# Nanobody designs against a phage protein

The target was a phage protein from Prokaryotic dsDNA virus sp.

Target sequence: MNKYLEAKSWCLANNIKIYIVPIRNKKECYVEVDNNGQIIRSPNTYKNQSIASDKIWDLNLHFFENNKKK

Starting nanobody, numbered sequentially along the chain: EVQLVESGGGLVRAGGSLRLSCAASLRSSRGIILNMGWFRQDPGKEREFVAAIRTASGSTSYPDSVKGRFTISKDNARNAVYLQMNNLKPEDTAVYYCAVELFGARRGNGFGYWGQGTQVTVSS

Structure prediction before any mutation:
């Protein structure tokens, strides 16, 4: 379903930004969460942007689902 | 980090069933469990992927060797994962390990955290 798109929209509306941080001249990249100014970056790289994108969708859904339980 | 405790292993006859449980205890409320899964290993063999579930979406993955016989499920409120194993065969005999993927942790890419394992023995 488009639960992922709903989660992404909710995160953006709540100032939660989750994005890829590329590495110059490499296919490897980091993922970073900016939760209302509190920043957490993945400590290790992901192999490519496709894998990182999968993690970003999981993270968006995590924040969305955990805040619905309020 | 995270503590993983498996349970539910044992001895069962071929054709039988077992249900494995794994509870994850996060040290910090800031931990994000992205993925939970089960792996197995017999002495002298490589560790084999058995099942995984993405904790937010519920999306599951299985290799062909167990597809249709094993079912992974989750209880996010308890940070728990379960493996229902049906129609067990002697070749399913192994130590079964619970594993998790955490985001933002030192071992954060892939399944970096593992339990101590629980023995499953399937007799003829």
């Amino acid at each position: 379903m488009n639960k992922y798109l709903e989660a992404k929209s909710w995160c953006l509306a709540n100032n939660i930004k989750i994005y890829i941080v590329p590495i110059r001249n490499k296919k490897e990249c980091y993922v970073e969460v900016d939760n209302n100014g509190q920043i957490i970056r993945s400590p290790n790289t992901y192999k490519n942007q496709s894998i990182a994108s999968d993690k970003i969708w999981d993270l968006n859904l995590h924040f969305f689902e955990n805040n619905k339980k309020k | 980090e995270v503590q993983l405790v498996e349970s539910g292993g044992g001895l069962v006859r071929a054709g039988g069933s077992l249900r494995l449980s794994c509870a994850a205890s996060l040290r910090s409320s800031r931990g994000i469990i992205l993925n939970m899964g089960w792996f197995r290993q017999d002495p002298g063999k490589e560790r084999e992927f058995v099942a995984a579930i993405r904790t937010a979406s519920g999306s599951t993955s299985y290799p062909d060797s167990v597809k249709g016989r094993f079912t992974i499920s989750k209880d996010n409120a308890r940070n728990a994962v379960y493996l229902q194993m049906n129609n067990l065969k002697p070749e399913d005999t192994a130590v079964y390990y619970c594993a998790v993927e955490l985001f933002g942790a030192r071992r954060g890419n892939g399944f970096g955290y593992w339990g101590q394992g629980t023995q499953v023995t399937v007799s003829s």

All structures and effects on binding were computed predictions, and none was measured.

## Design 1

The binder's arginine 106 was changed to lysine. This CDR3 residue had only grazed the target's Pro43 and Asn44.

The change was predicted to be harmless, and the starting nanobody remained the running best. Lysine kept the positive charge and the same faint contacts, so little was probably at stake.

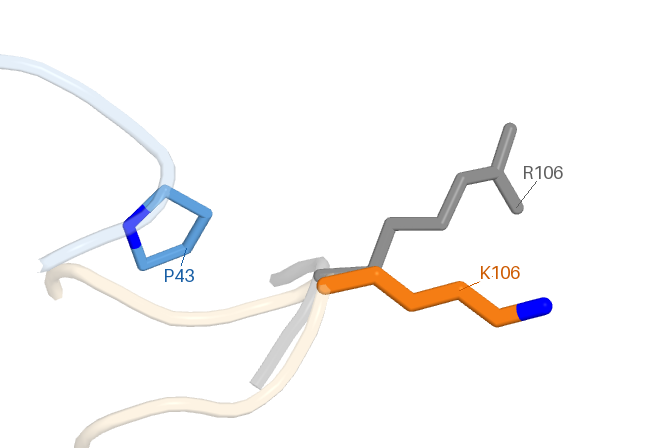
Arginine 106 to lysine near target Pro43, with the old side chain gray, the new one orange and target residues blue. Throughout, dashed lines are the polar contacts of just the one model drawn; a bond that most other predictions lack is treated as absent in the text.

## Design 2

Three binder changes were combined: arginine 54 to lysine and threonine 55 to tryptophan in CDR2, and arginine 106 to lysine. Arg54 had formed a salt bridge with target Asp58, Thr55 had no consistent target contact, and Arg106 had brushed Pro43 and Asn44.

Predicted affinity was higher, and all three changes entered the running best. Lys54 preserved the salt bridge, Trp55 made no lasting contact, and Lys106 gained a backbone hydrogen bond to target Asn44. Lys106 alone had made no difference, and the gain could not be assigned to any one change.

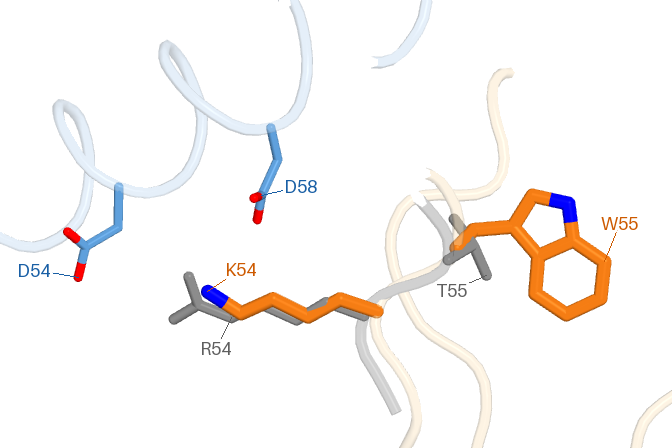
Arginine 54 to lysine and threonine 55 to tryptophan, with target Asp54 and Asp58.

## Design 3

This design changed alanine 56 to valine, glutamate 101 to aspartate and arginine 107 to leucine. Ala56 had rested on the target's helical Leu61 and His62. In CDR3, Glu101 had formed a salt bridge with target Lys55, and Arg107 had skimmed Asn44.

The modelled interface deteriorated, and the changes were dropped. Val56 additionally reached target Glu65, Asp101 kept the salt bridge, Leu107 still skimmed Asn44, and binder Leu34 gained contact with Asp58. These contacts did not explain the decline.

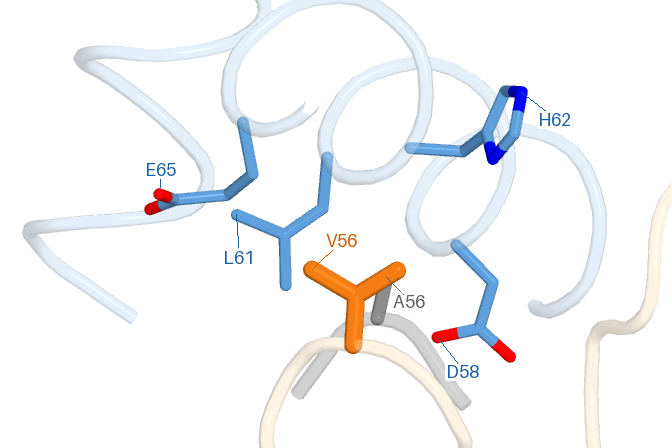
Alanine 56 to valine, with target Asp58, Leu61, His62 and Glu65.

## Design 4

Leucine 34, glycine 104 and asparagine 109 were each changed to serine. Leu34 in CDR1 had packed against target Leu59. In CDR3, Gly104 had lightly touched Ile40 and Pro43, and Asn109 had hydrogen-bonded to the Thr45 backbone.

The set was predicted to be very harmful and was discarded. No reliable binding position emerged. Losing the hydrophobic leucine pairing was one plausible cause.

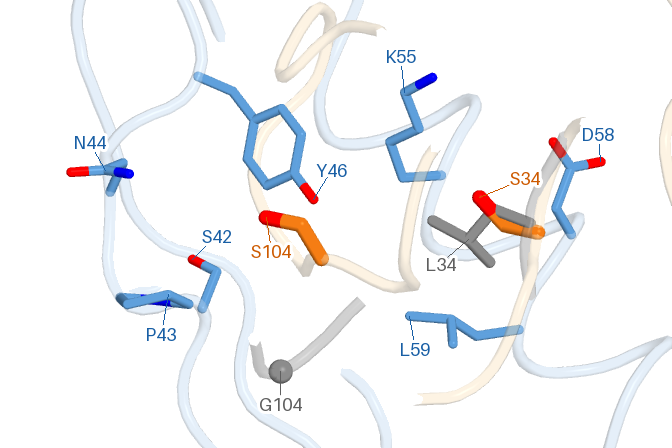
Leucine 34 and glycine 104 to serine, overlaid on the earlier pose, with target Pro43 and Leu59.

## Design 5

The sole change was glutamate 101 to arginine, at the binder's salt bridge with target Lys55.

Predicted affinity was far lower, so glutamate stayed. The nanobody could not be placed with confidence. Reversing the charge presumably turned attraction to Lys55 into repulsion, whereas aspartate had preserved the bridge.

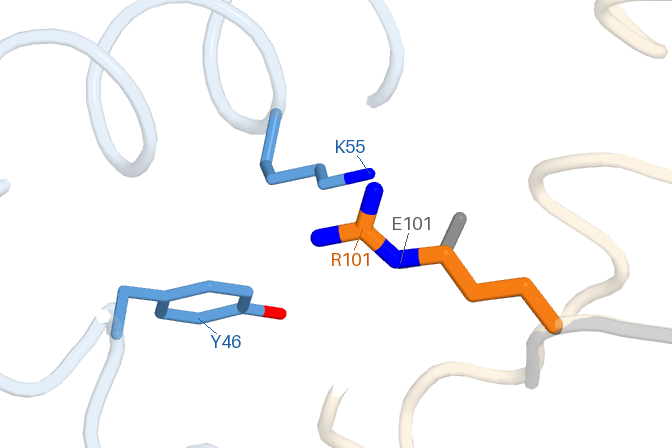
Glutamate 101 to arginine, overlaid on the earlier pose, with target Tyr46 and Lys55.

## Design 6

Leucine 34, which lay against the target's helical Leu59, was changed to aspartate.

The modelled interface deteriorated sharply, and leucine was retained. The binding geometry became uncertain. A carboxylate is costly to bury against a hydrophobic side chain, and nearby target Asp58 may also have repelled it.

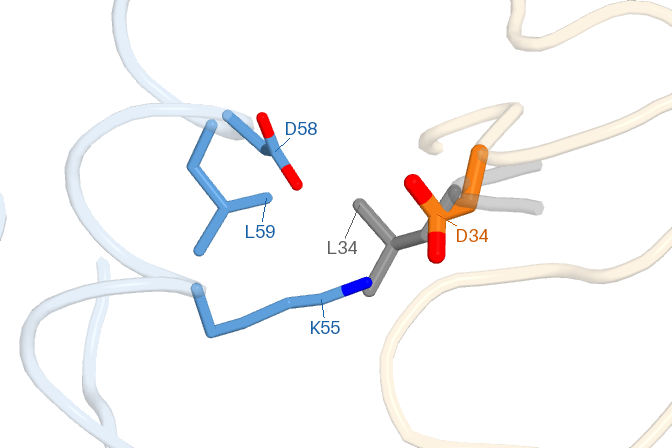
Leucine 34 to aspartate, with target Lys55, Asp58 and Leu59.

## Design 7

The changes were lysine 54 to arginine, glutamate 101 to tyrosine and alanine 105 to isoleucine. Lys54 and Glu101 had formed salt bridges with target Asp58 and Lys55, respectively, while Ala105 had grazed Pro43.

Together they were predicted to be very harmful, and none was kept. No dependable pose was found. Arginine had already paired with Asp58 in the starting nanobody, making the lost negative charge at 101 a likelier cause, although Ile105 may have contributed.

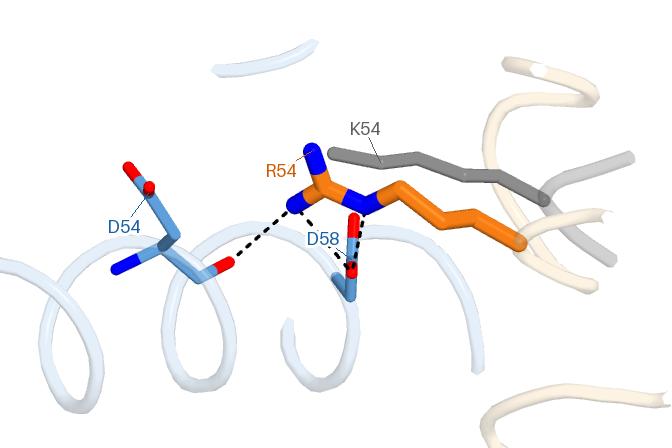
Lysine 54 to arginine, with target Asp54 and Asp58.

## Design 8

This design changed arginine 30 to histidine, isoleucine 32 to leucine and serine 57 to glutamate. In CDR1, Arg30 had brushed target Ile39 and Ile40, and Ile32 had packed against Leu59, His62 and Phe63. Ser57 in CDR2 had marginal contact with Lys3, Tyr4 and Leu61.

Predicted affinity fell steeply, and the running best stood. The complex had no well-defined arrangement. Leucine branches differently from isoleucine and may have fitted the helix poorly, but the other changes could also have been responsible.

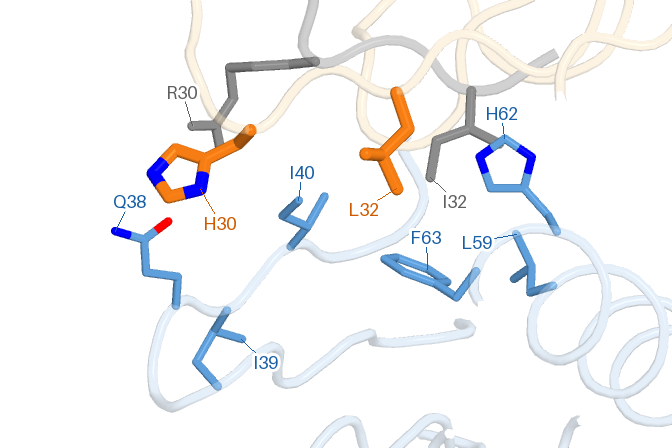
Isoleucine 32 to leucine and arginine 30 to histidine, with target Ile39, Ile40, Leu59, His62 and Phe63.

## Design 9

Isoleucine 32 was changed to glutamine, leucine 34 to isoleucine and phenylalanine 103 to histidine. All three had contacted target Leu59. Ile32 had also met His62 and Phe63, while Phe103 in CDR3 had reached Ser42 and the strand residues Val31 and Val33.

The modelled interface deteriorated severely, and the design was set aside. Its placement was unreliable, plausibly because two polar side chains now faced a largely hydrophobic patch.

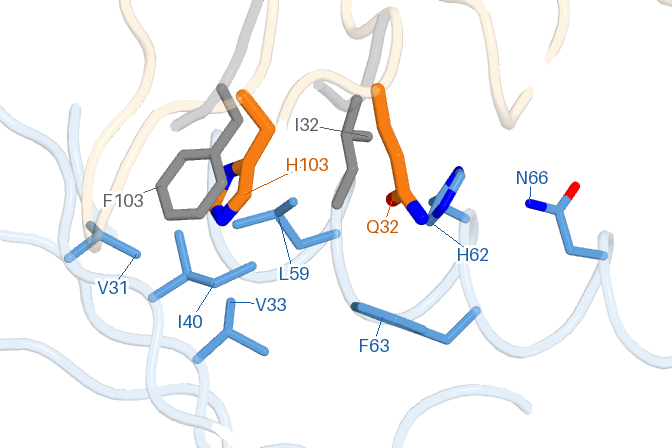
Phenylalanine 103 to histidine and isoleucine 32 to glutamine, overlaid on the earlier pose, with target Val31, Val33, Leu59 and Phe63.

## Design 10

This design combined leucine 34 to phenylalanine, lysine 54 to asparagine and asparagine 109 to aspartate. The old residues had provided packing against target Leu59, the Asp58 salt bridge and a hydrogen bond to the Thr45 backbone, respectively.

Predicted affinity was much lower, and nothing was carried forward. No trustworthy pose resulted. Phenylalanine may have crowded Leu59, and neutral Asn54 could not form a salt bridge, but these effects were not separated.

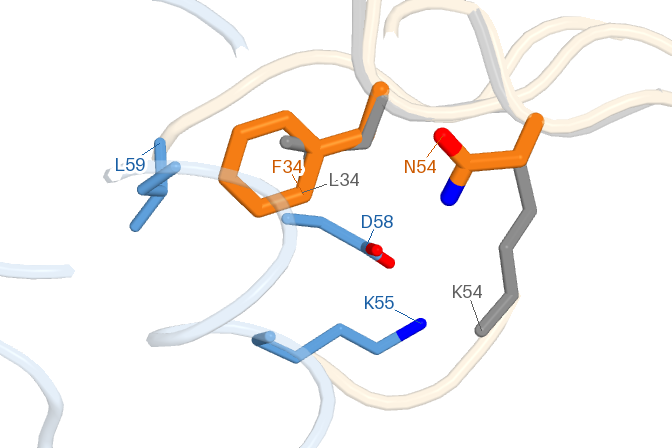
Leucine 34 to phenylalanine and lysine 54 to asparagine, overlaid on the earlier pose, with target Asp58 and Leu59.

## Design 11

Arginine 30, in slight contact with target Ile39 and Ile40, was changed to threonine.

The modelled interface was about the same, and the running best kept arginine. Thr30 still brushed Ile40, suggesting that neither length nor charge mattered much here.

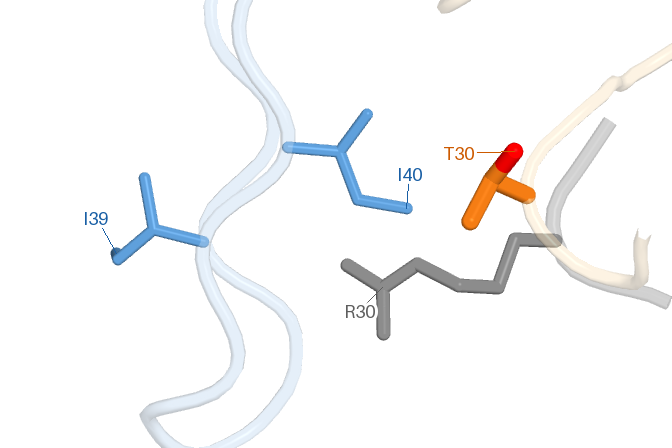
Arginine 30 to threonine, with target Ile39 and Ile40.

## Design 12

Leucine 34 to isoleucine was tested alone, at the contact with target Leu59.

It was predicted to be harmful and was not adopted. The pose became uncertain. Isoleucine matches leucine in size and hydrophobicity but branches closer to the backbone, so shape probably mattered too.

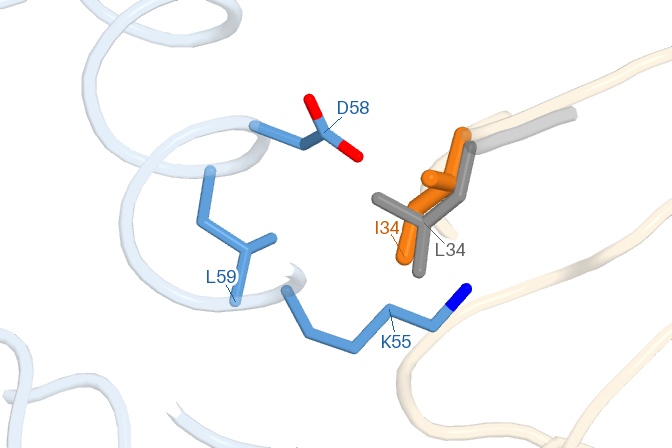
Leucine 34 to isoleucine, with target Lys55, Asp58 and Leu59.

## Design 13

Leucine 34 was changed to histidine, serine 57 to glutamate and phenylalanine 103 to leucine. Leu34 and Phe103 had shared target Leu59, with Phe103 also covering Val31, Val33 and Ser42. Ser57 had grazed Lys3, Tyr4 and Leu61.

The combination was predicted to be very harmful and was dropped. It yielded no convincing pose. A polar ring at 34 and a smaller side chain at 103 may both have disrupted the hydrophobic packing.

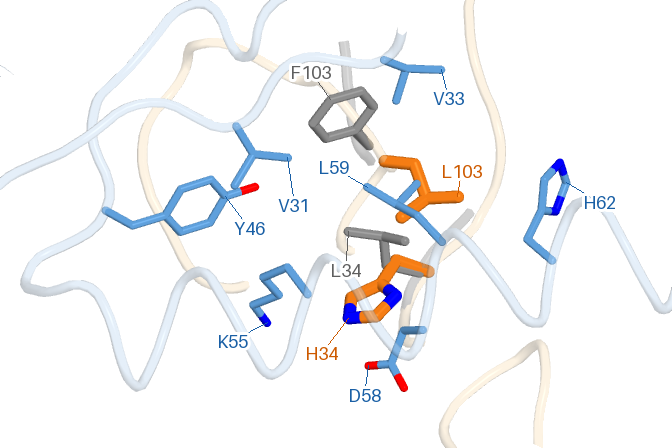
Phenylalanine 103 to leucine and leucine 34 to histidine, overlaid on the earlier pose, with target Val31, Val33 and Leu59.

## Design 14

Glycine 104, which had lightly touched target Ile40 and Pro43, was changed to isoleucine.

Predicted affinity was lower, so glycine remained. Ile104 made only the same faint contacts. It may have restricted the CDR3 backbone without adding useful packing.

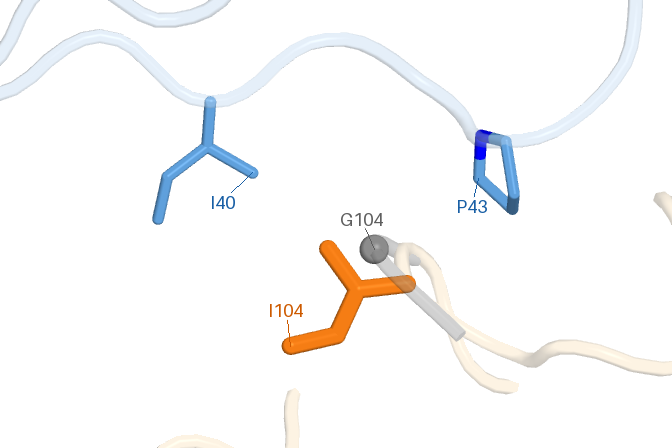
Glycine 104 to isoleucine, with target Ile40 and Pro43.

## Design 15

The changes were lysine 54 to arginine, lysine 106 to serine and asparagine 109 to aspartate. Lys54 had paired with target Asp58, Lys106 had made a backbone hydrogen bond to Asn44, and Asn109 had bonded to the Thr45 backbone.

The set was predicted to be harmless but did not replace the running best. Arg54 kept the salt bridge, and Ser106 kept the backbone bond, which needs no particular side chain. Asp109 lost the Thr45 bond and packed against target Tyr46, suggesting that this bond was dispensable.

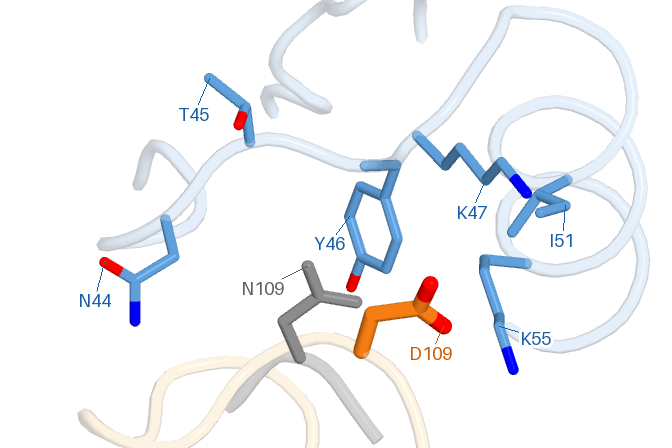
Asparagine 109 to aspartate, with target Asn44, Thr45, Tyr46 and Lys47.

## Design 16

Glycine 31 in CDR1, which had no consistent target contact, was changed to leucine.

The modelled interface improved greatly, and this design became the running best. Leu31 made no lasting contact either, and the Lys106 backbone bond to target Asn44 disappeared, so contacts did not explain the gain. Replacing a flexible glycine may have steadied the loop carrying binder Ile32 and Leu34.

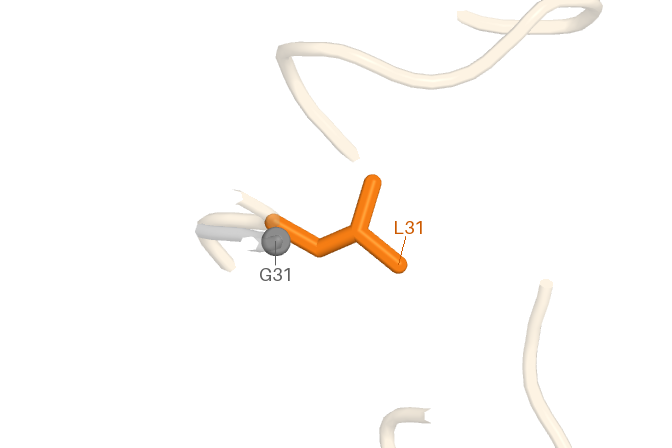
Glycine 31 to leucine, with no target residue near enough to be drawn.

## Design 17

Glycine 104 was changed to serine, glycine 108 to tyrosine and asparagine 109 to aspartate. In the new running best, all three only skimmed a target loop: Gly104 at Pro43, Gly108 at Asn44 and Tyr46, and Asn109 from Asn44 to Lys47.

Predicted affinity was far lower, and the changes were discarded. Ser104 brushed target Ile40 through Pro43, Tyr108 only Asn44, and Asp109 only Lys47. Since Asp109 had been tolerated in design 15, replacing the glycines was the likelier cause, perhaps by distorting CDR3.

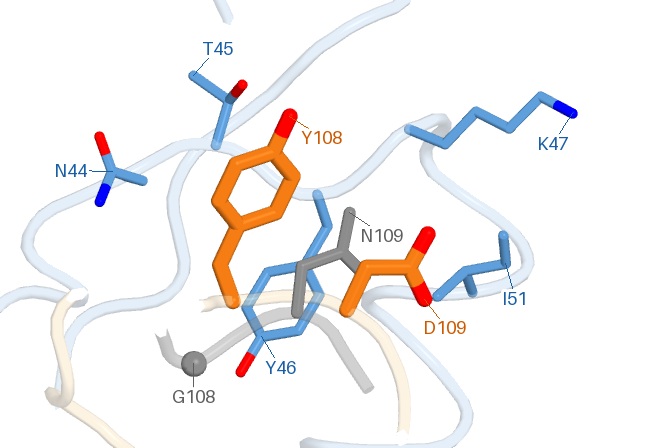
Asparagine 109 to aspartate and glycine 108 to tyrosine, with target Asn44, Tyr46 and Lys47.

## Design 18

This design changed leucine 34 to isoleucine, glycine 104 to phenylalanine and glycine 108 to threonine. Leu34 had packed against target Leu59, Gly104 had grazed Pro43, and Gly108 had grazed Asn44 and Tyr46.

The modelled interface deteriorated greatly, and the running best was unchanged. Phe104 packed against target Val33, Ile40, Arg41 and Ser42. Thr108 met Asn44 and Tyr46 and hydrogen-bonded to the Thr45 backbone, and Lys106 regained its Asn44 bond. However, Ile34 lay against Asp58 instead of Leu59, and Phe103 exchanged Val33 and Ser42 for Lys55. The new contacts apparently came at the expense of the central packing.

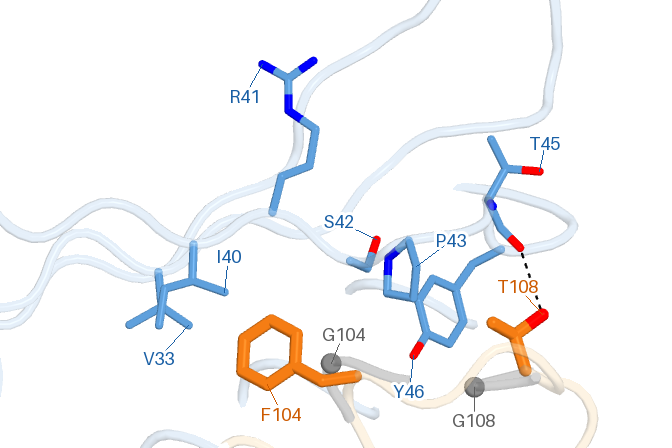
Glycine 104 to phenylalanine and glycine 108 to threonine, with target Val33, Ile40, Ser42, Thr45 and Tyr46.

## The final design and what the predictions favored

Design 16 was best overall, with a confidently modelled interface and much higher predicted affinity than the start. It carried glycine 31 to leucine, arginine 54 to lysine, threonine 55 to tryptophan and arginine 106 to lysine.

Final sequence: EVQLVESGGGLVRAGGSLRLSCAASLRSSRLIILNMGWFRQDPGKEREFVAAIKWASGSTSYPDSVKGRFTISKDNARNAVYLQMNNLKPEDTAVYYCAVELFGAKRGNGFGYWGQGTQVTVSS

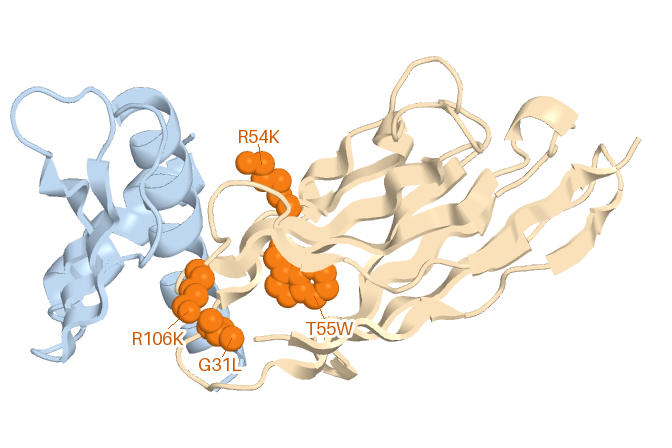
The final complex, with the target pale blue, the binder pale orange and side chains differing from the start as orange spheres.

The predictions favored a hydrophobic cluster around target Leu59, formed by binder Ile32, Leu34 and Phe103. Ile32 also covered His62 and Phe63, and Phe103 covered Val31, Val33 and Ser42. The evidence was firmest for leucine at 34, since the other two were changed only in combinations. At the edges, binder Ala56 rested on Leu61 and His62, and the replaceable Arg30 on Ile40.

Two salt bridges accompanied this cluster: glutamate at binder position 101 for target Lys55, and lysine or arginine at 54 for Asp58. Leucine at 31 was also favored, despite having no consistent target contact.

The predictions disfavored polar or reshaped side chains in the cluster, a positive charge facing Lys55, and replacement of Gly104. Replacing Gly108 also appeared risky, though it was never tested alone. Extra contacts along the target's Ser42 to Lys47 loop did not make up for disturbed packing around Leu59.